Edits to a nanobody against a MarR-type helix-turn-helix protein

The target is an HTH marR-type domain-containing protein from Sphingomonadales. The surface that the nanobody covers is mostly helical, with short stretches of loop, and mixes charged side chains with nonpolar ones. All structures and outcomes here are a model's predictions, plausible but untested by experiment.

Target sequence: MRLVKSQSDDVFLTQLDALTFRFEDVPRLLRRTIDTALDGNDLSRTQWRLLAYALREEGMTQTELARCLELERAGVGQAIDALERKQLLERTKAPGDRRVWRIVPTDKARQLVPELRETINEVYEQMFDGFLDTEVETLHGFLDRIMINLGD

Starting nanobody: QVQLVESGGGPVEAGGSLRLSCAASGRRLYLYELAWFRQAPGKEREFLSVLSSFDGTTSIADSVKGRFTMSRDPAKITVYLQMNGLKPEDTAVYYCAAALFYSRNPDYRKQYVTDWGQGTQVTVSS

A model of the two together, with the target as the first chain:
């Protein structure tokens, strides 16, 4: 691929390219850090996210969970299977429709909530070490503005 | 730990309005969800409202739906409870609460509270 010359020097990558690459790098590093932190609980990041949604709103269907997670139904199904084998979720039948399974957290899952929350919060404390609370709020606002500009 | 200071309570006539404030301070405030509870004499604390920082949705107790509205000022890490159409049954101590996790299941909302404010008294007279 041929590099395009710039007006100041023969540089393909600009300062804004470097900034946007950080937008791609930070989520990757965060996912890796969360995955490492969750190893002690034998959970993947996807499993943690699914469990968190199920604990937040009990009785969602697999389709509803897939929408929340923005994942394919097959991948969500695999995560539900794994969490069910770990006795953290149960599939229950909807009262009015035997073909619809609803996902409910177990008491074992509810007992894990404080530990999981602490594990994830330690990652966030590492991520934002040295930040003021107002700086975190400002960053959130900047990201919201970028999201609006790019697609909604 | 999170410190929570409620304000804005007091006496009010039936049909009136009050706006409660909860100012949060402490370390890593962005890790917490802030919620409102109340406790009438001789009763357990009752969940009223939480505004989810995750998706901006509000959960509000049926007993106060349509009369109470929760809002947040993100610049000050402050939450508000606007109370309209107050009734004598609303007389209670109102508490701000901080939780590390939010659940829409009412049976588990209080379970995840880690810090409570001292409360502010609301007294509604006829």
């Amino acid at each position: 691929m041929r590099l395009v010359k710039s007006q100041s020097d023969d540089v393909f990558l600009t300062q804004l390219d470097a900034l946007t690459f950080r937008f791609e790098d930070v989520p990757r590093l965060l996912r890796r850090t969360i995955d490492t932190a969750l190893d002690g609980n034998d959970l993947s990041r996807t499993q943690w996210r699914l469990l968190a949604y199920a604990l937040r709103e009990e009785g969602m269907t697999q389709t509803e969970l897939a929408r929340c997670l923005e994942l394919e139904r097959a991948g969500v199904g695999q995560a539900i299977d794994a969490l069910e084998r770990k006795q953290l979720l149960e599939r229950t039948k909807a009262p009015g429709d035997r073909r619809v399974w609803r996902i409910v957290p177990t008491d074992k899952a509810r007992q894990l909530v404080p530990e999981l929350r602490e594990t994830i919060n330690e990652v966030y404390e590492q991520m934002f070490d040295g930040f003021l609370d107002t700086e975190v709020e400002t960053l959130h606002g900047f990201l919201d503005r970028i999201m609006i500009n790019l697609g909604d | 730990q999170v410190q929570l200071v409620e304000s804005g309570g007091g006496p009010v006539e039936a049909g009136g309005s009050l706006r409660l404030s909860c100012a949060a301070s402490g370390r890593r405030l962005y890790l917490y969800e802030l919620a409102w509870f109340r406790q009438a004499p001789g009763k357990e604390r009752e969940f009223l409202s939480v505004l989810s920082s995750f998706d901006g949705t509000t959960s509000i107790a049926d007993s106060v739906k349509g009369r109470f509205t929760m809002s947040r000022d993100p610049a000050k890490i402050t939450v508000y409870l606007q109370m309209n159409g107050l009734k004598p049954e609303d007389t209670a101590v109102y508490y701000c609460a901080a939780a590390l996790f939010y659940s829409r299941n009412p049976d588990y909302r209080k379970q995840y509270v880690t810090d409570w404010g001292q409360g502010t008294q609301v007294t509604v007279s006829s």

Numbering is sequential along each chain, rather than by an antibody scheme. Every edit is in the binder, and each mutant is compared with the parent sequence, the best design up to that point.

1. Leucine in place of Phe54 in CDR2, with tyrosine in place of Phe101 in CDR3, is predicted to diminish binding. In the parent, Phe54 rests on target Tyr53, and Phe101 lies against target Leu55, Arg56 and Val113. A hydroxyl may suit that largely nonpolar site poorly, but the mutant cannot be placed reliably and either edit could be responsible.

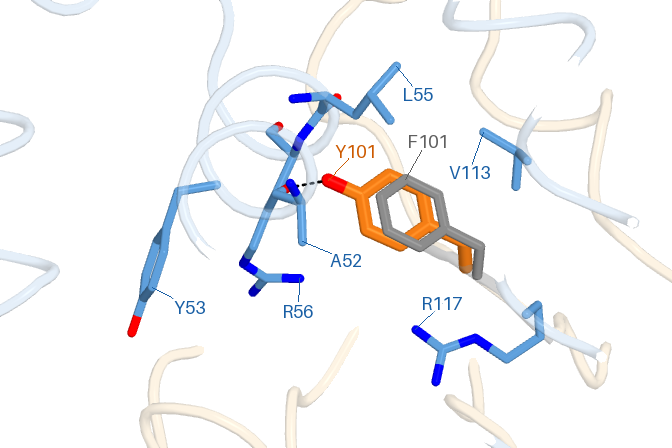
Tyrosine in place of Phe101 near target Leu55, Arg56 and Val113, with the old side chain gray, the new one orange and the target's residues blue. Only one of the repeated predictions is pictured each time, with dashes for its possible hydrogen bonds; the text goes by what most predictions agree on, which may be fewer bonds.

2. Threonine in place of Ser103, leucine in place of Arg109 and glutamate in place of Gln111, all in CDR3, leave predicted binding about the same. Threonine preserves the hydrogen bond to the backbone of target Leu55, and the other two positions hardly engage the target. Binder Asn105 loses target Glu58, and binder Phe101 loses target Arg56, at no evident net cost. The parent stays.

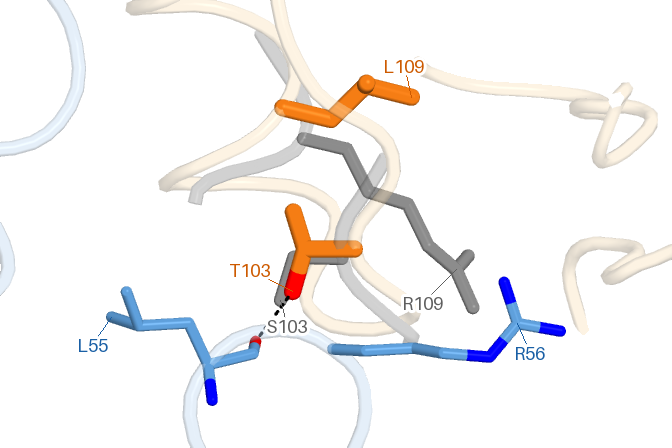
Threonine in place of Ser103 and leucine in place of Arg109, with target Leu55 and Arg56.

3. With lysine in place of Arg27 in CDR1 and aspartate in place of Phe101, the model predicts diminished binding. No dependable pose emerges. Arg27 has no lasting contact to lose, so suspicion falls on the carboxylate introduced beside target Leu55 and Val113.

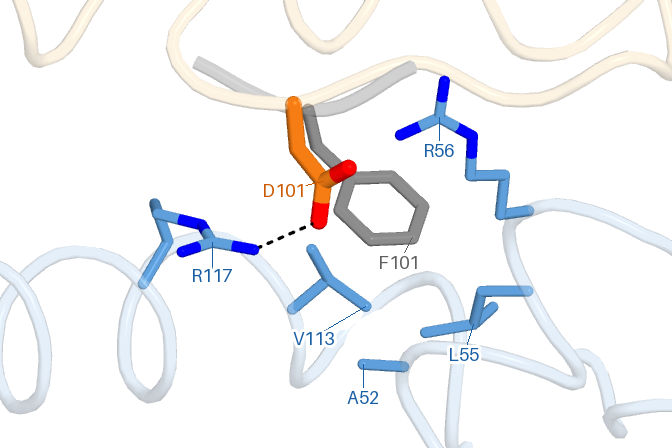
Aspartate in place of Phe101, with target Leu55, Arg56 and Val113.

4. Tyrosine in place of Asp55 in CDR2, with threonine in place of Ser103, is predicted to boost binding. CDR2 changes partners: the salt bridge from Asp55 and the hydrogen bond from binder Ser52 to target Arg56 disappear, while Tyr55 and binder Phe54, which leaves target Tyr53, settle against target His140. Thr103 keeps the bond to target Leu55. Aromatic packing may outweigh the lost polar contacts, though the edits are not separated. This mutant becomes the parent sequence.

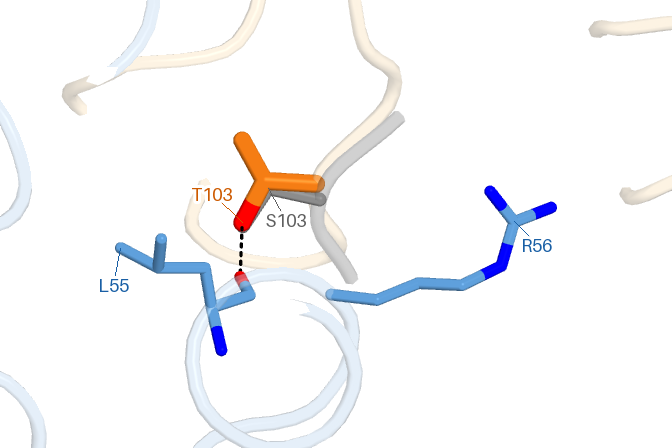
Threonine in place of Ser103, beside target Leu55 and Arg56.

5. Phenylalanine in place of Arg28 in CDR1, isoleucine in place of Tyr55 and methionine in place of Tyr108 in CDR3 together diminish predicted binding. Phe28 still lies against target Glu125 and adds a backbone hydrogen bond to target Asp133. However, Ile55 no longer reaches target His140, and Met108, while staying on target Arg110, cannot reproduce the tyrosine's hydrogen bond to target Asp107. Either loss may contribute.

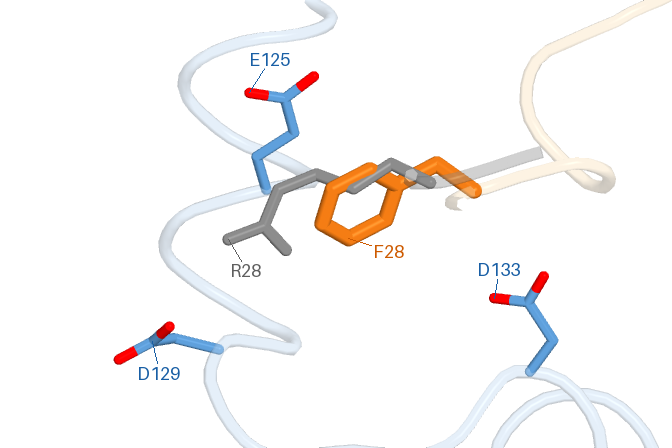
Phenylalanine in place of Arg28, with target Glu125, Asp129 and Asp133.

6. Tryptophan in place of Thr103 and asparagine in place of Tyr108 are predicted to diminish binding sharply, and the model finds no convincing arrangement. An indole is probably too bulky where a small hydroxyl meets the backbone of target Leu55. Asparagine, meanwhile, lacks the tyrosine's reach toward target Asp107 and Arg110.

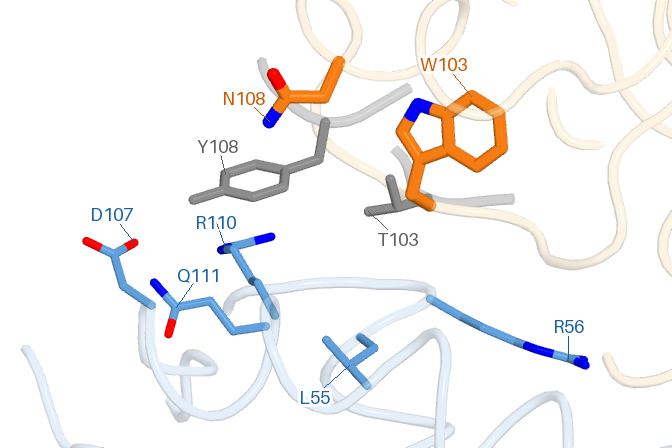
Tryptophan in place of Thr103 and asparagine in place of Tyr108, with target Leu55, Arg56, Asp107 and Arg110.

7. Proline in place of Leu100 in CDR3 greatly diminishes predicted binding. Packing against target Arg117 survives, but the backbone hydrogen bond to it does not. Binder Tyr55 also leaves target His140, and binder Phe101 leaves target Ala52. Proline restricts the backbone and has no amide hydrogen, so it plausibly distorts the loop.

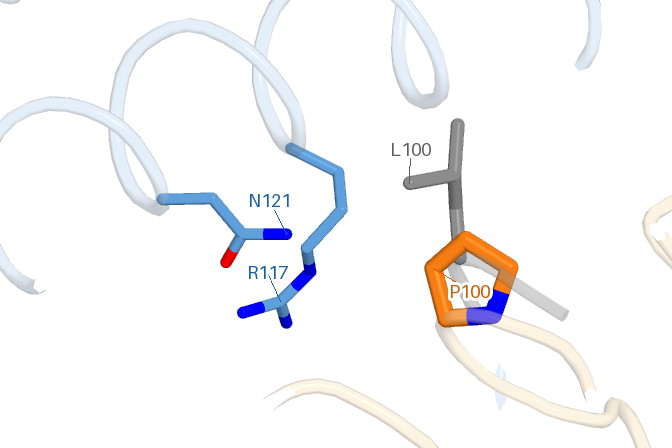
Proline in place of Leu100, near target Arg117 and Asn121.

8. Arginine in place of Phe101 is predicted to diminish binding severely. This lone edit leaves the pose uncertain. The parent's ring sits among target Ala52, Leu55, Arg56 and Val113, where a positive charge would probably be both poorly solvated and repelled by Arg56.

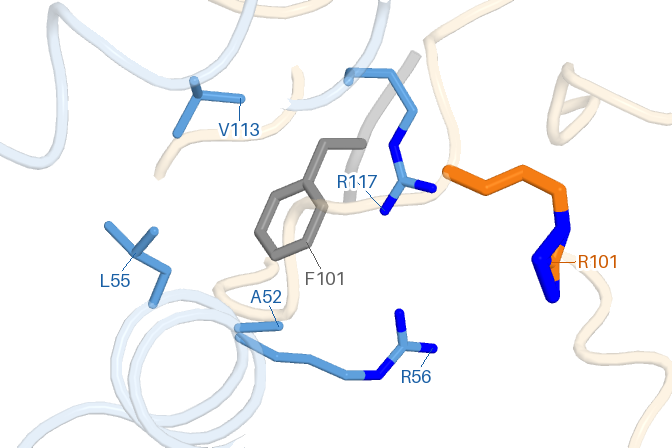
Arginine in place of Phe101, laid onto the parent's pose among target Ala52, Leu55, Arg56 and Val113.

9. For leucine in place of Phe101 with arginine in place of Tyr102, the prediction is greatly diminished binding. There is no trustworthy pose to inspect. Leucine keeps position 101 nonpolar, though its branched shape may fit poorly, while Arg102 puts a like charge where tyrosine lies against target Arg56. The two effects cannot be separated.

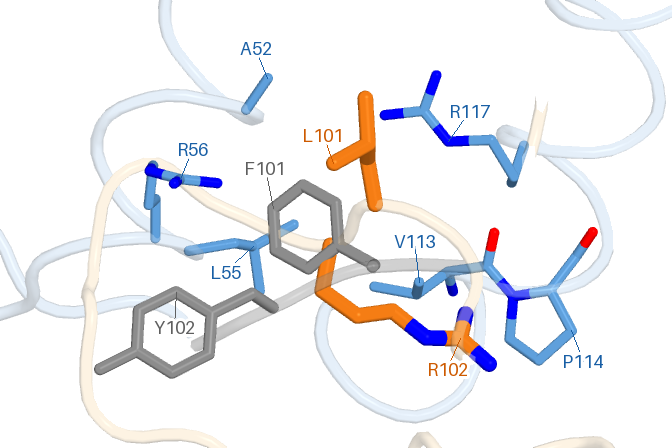
Leucine in place of Phe101 and arginine in place of Tyr102, laid onto the parent's pose near target Leu55, Arg56 and Val113.

10. Threonine in place of Leu100 makes little difference to predicted binding. Both the packing and the backbone hydrogen bond to target Arg117 persist, although binder Tyr55 slips off target His140. Set beside the proline mutant, this suggests that the backbone at position 100 matters more than the side chain. The parent is retained.

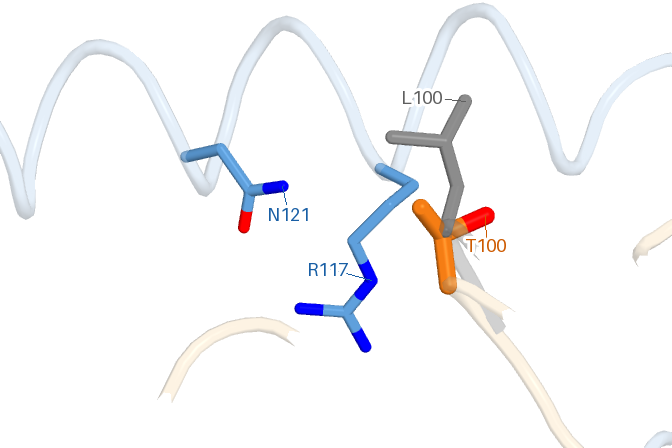
Threonine in place of Leu100, near target Arg117 and Asn121.

11. Serine in place of Arg104 in CDR3 is predicted to boost binding. The salt bridge to target Glu57 goes, but packing on that residue and the backbone-to-backbone hydrogen bond with target Arg56 remain. The serine adds hydrogen bonds to the backbone of target Arg56 and Glu58. A short polar side chain seems to fit this turn better than a long, flexible cation. The edit is carried into the parent sequence.

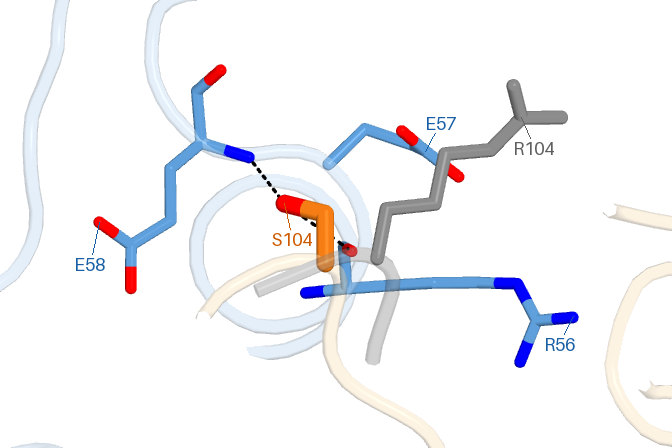
Serine in place of Arg104, against target Arg56, Glu57 and Glu58.

12. Aspartate in place of Tyr55, phenylalanine in place of Tyr102 and serine in place of Thr103 are predicted to diminish binding. Tyr55, by now only brushing target Tyr53, gives way to a residue with no stable partner. Phe102 only grazes target Arg56, and Ser103 loses the hydrogen bond to target Leu55. Binder Phe54 regains target Tyr53, but binder Leu100 loses its bond to target Arg117 and binder Phe101 leaves target Ala52. These modest substitutions together appear to loosen CDR3.

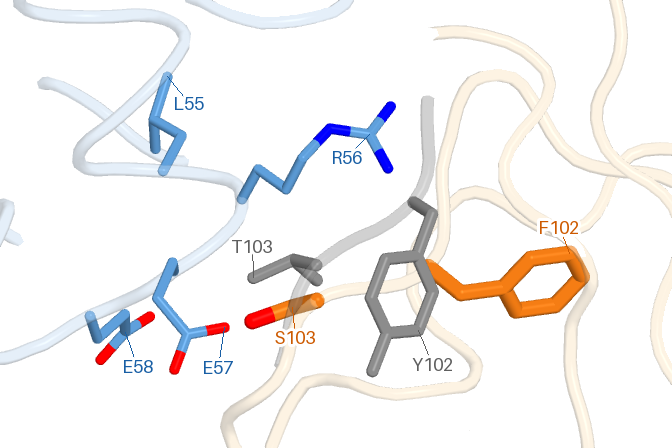
Serine in place of Thr103 and phenylalanine in place of Tyr102, with target Leu55, Arg56, Glu57 and Glu58.

13. With arginine in place of Tyr55, predicted binding is essentially unchanged. A glancing contact with target Tyr53 is exchanged for a salt bridge to Asp152, the target's last residue. An ion pair at a potentially mobile chain end may be worth little, and the parent keeps its tyrosine.

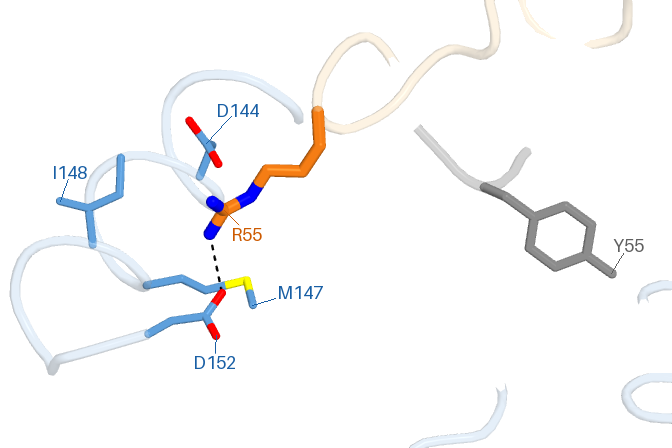
Arginine in place of Tyr55, with the parent laid onto the mutant's pose, near target Asp144, Met147, Ile148 and Asp152.

14. Serine in place of Arg28 has no appreciable effect on predicted binding. In the current parent, the arginine hydrogen-bonds to the backbone of target Phe128 and Phe131 and forms a salt bridge with target Asp133. Serine merely skims target Glu125 and Asp133. The contacts do not explain why so much can be lost so cheaply. Arg28 stays.

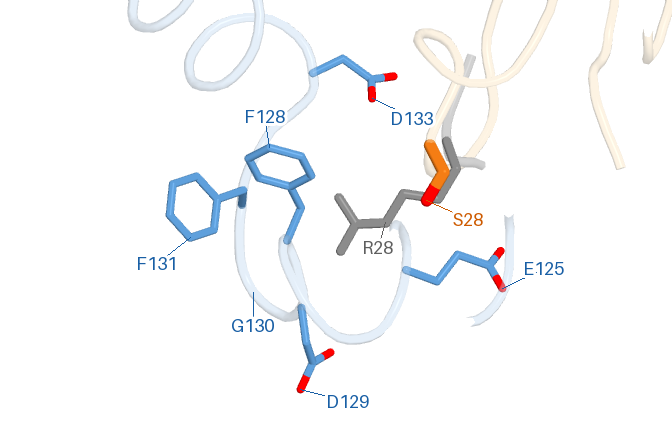
Serine in place of Arg28, with target Glu125, Phe128, Phe131 and Asp133.

15. Arginine in place of Leu31 in CDR1 and arginine in place of Tyr108 are predicted to diminish binding greatly. Arg31 forms salt bridges with target Glu118 and Glu125 but gives up leucine's packing on target Tyr124. Arg108 pairs with target Asp107, yet sits close to the like charge of target Arg110. Binder Arg28 shifts from the backbone of target Phe128 and Phe131 toward target Glu125, and binder Tyr30 leaves target Asp133. The new ion pairs apparently cannot repay the lost packing and the repulsion.

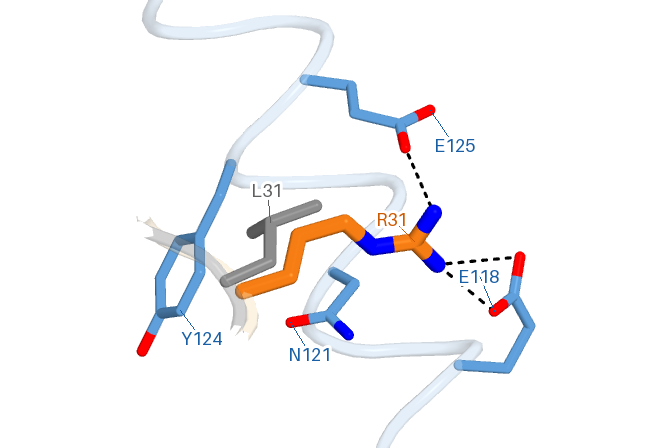
Arginine in place of Leu31, among target Glu118, Asn121, Tyr124 and Glu125.

16. Phenylalanine in place of Leu29 and glycine in place of Tyr30, both in CDR1, with methionine in place of Phe101, boost predicted binding. Position 29 loses its backbone hydrogen bond to target Asp133, and position 30 its packing on target Phe128, Asp133 and Val136. Met101 keeps target Leu55 and Val113 but not Ala52 or Arg56. Binder Leu31 gains a backbone hydrogen bond to target Asn121 and binder Leu100 now reaches target Val113, while binder Ser104 drops its side-chain bond to target Arg56. Glycine and methionine may let the loops settle more comfortably, but no single edit can be credited. The mutant is adopted.

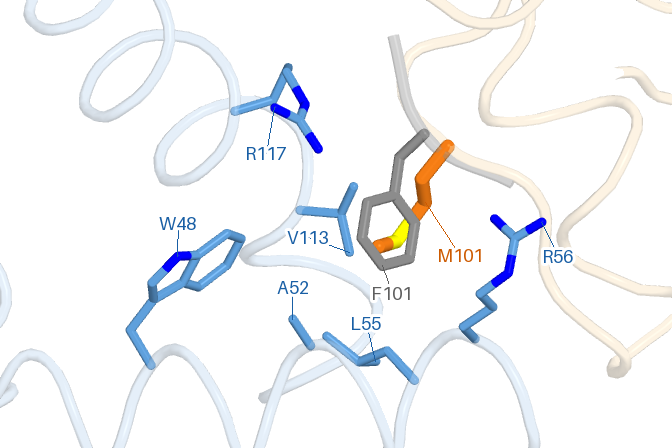
Methionine in place of Phe101, with target Ala52, Leu55, Arg56 and Val113.

This last mutant is the best design overall, with a confidently modelled interface and far stronger predicted binding than the starting nanobody. It carries Phe29, Gly30, Tyr55, Met101, Thr103 and Ser104.

Final nanobody: QVQLVESGGGPVEAGGSLRLSCAASGRRFGLYELAWFRQAPGKEREFLSVLSSFYGTTSIADSVKGRFTMSRDPAKITVYLQMNGLKPEDTAVYYCAAALMYTSNPDYRKQYVTDWGQGTQVTVSS

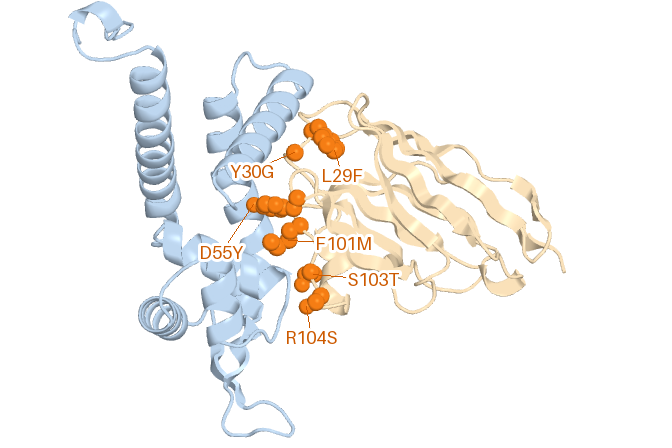
The whole final complex, with the target pale blue, the binder pale orange and the side chains that differ from the start as orange spheres.

Against this target, the predictions favor an interface centered on CDR3. Binder position 101 suits a nonpolar side chain, phenylalanine or methionine, against target Leu55 and Val113, though the leucine mutant warns that nonpolarity may not suffice. Position 100 accepts leucine or threonine, both of which keep the backbone bond to target Arg117. Small hydroxyl-bearing residues, Thr103 and Ser104, suit the target backbone from Leu55 to Glu58. Tyrosines at 102 and 108 lie well against target Arg56 and Arg110.

Outside CDR3, the favored design sets binder Leu31 against target Asn121 and Tyr124, and binder Phe54 against target His140. Position 55 accepts tyrosine or arginine, and position 28 arginine or serine. The predictions argue against charge at 101 and proline at 100 and, less certainly, against bulk at 103 and arginine at 31, 102 or 108. Charged as this surface is, close packing and backbone hydrogen bonds appear to be a better guide than added salt bridges.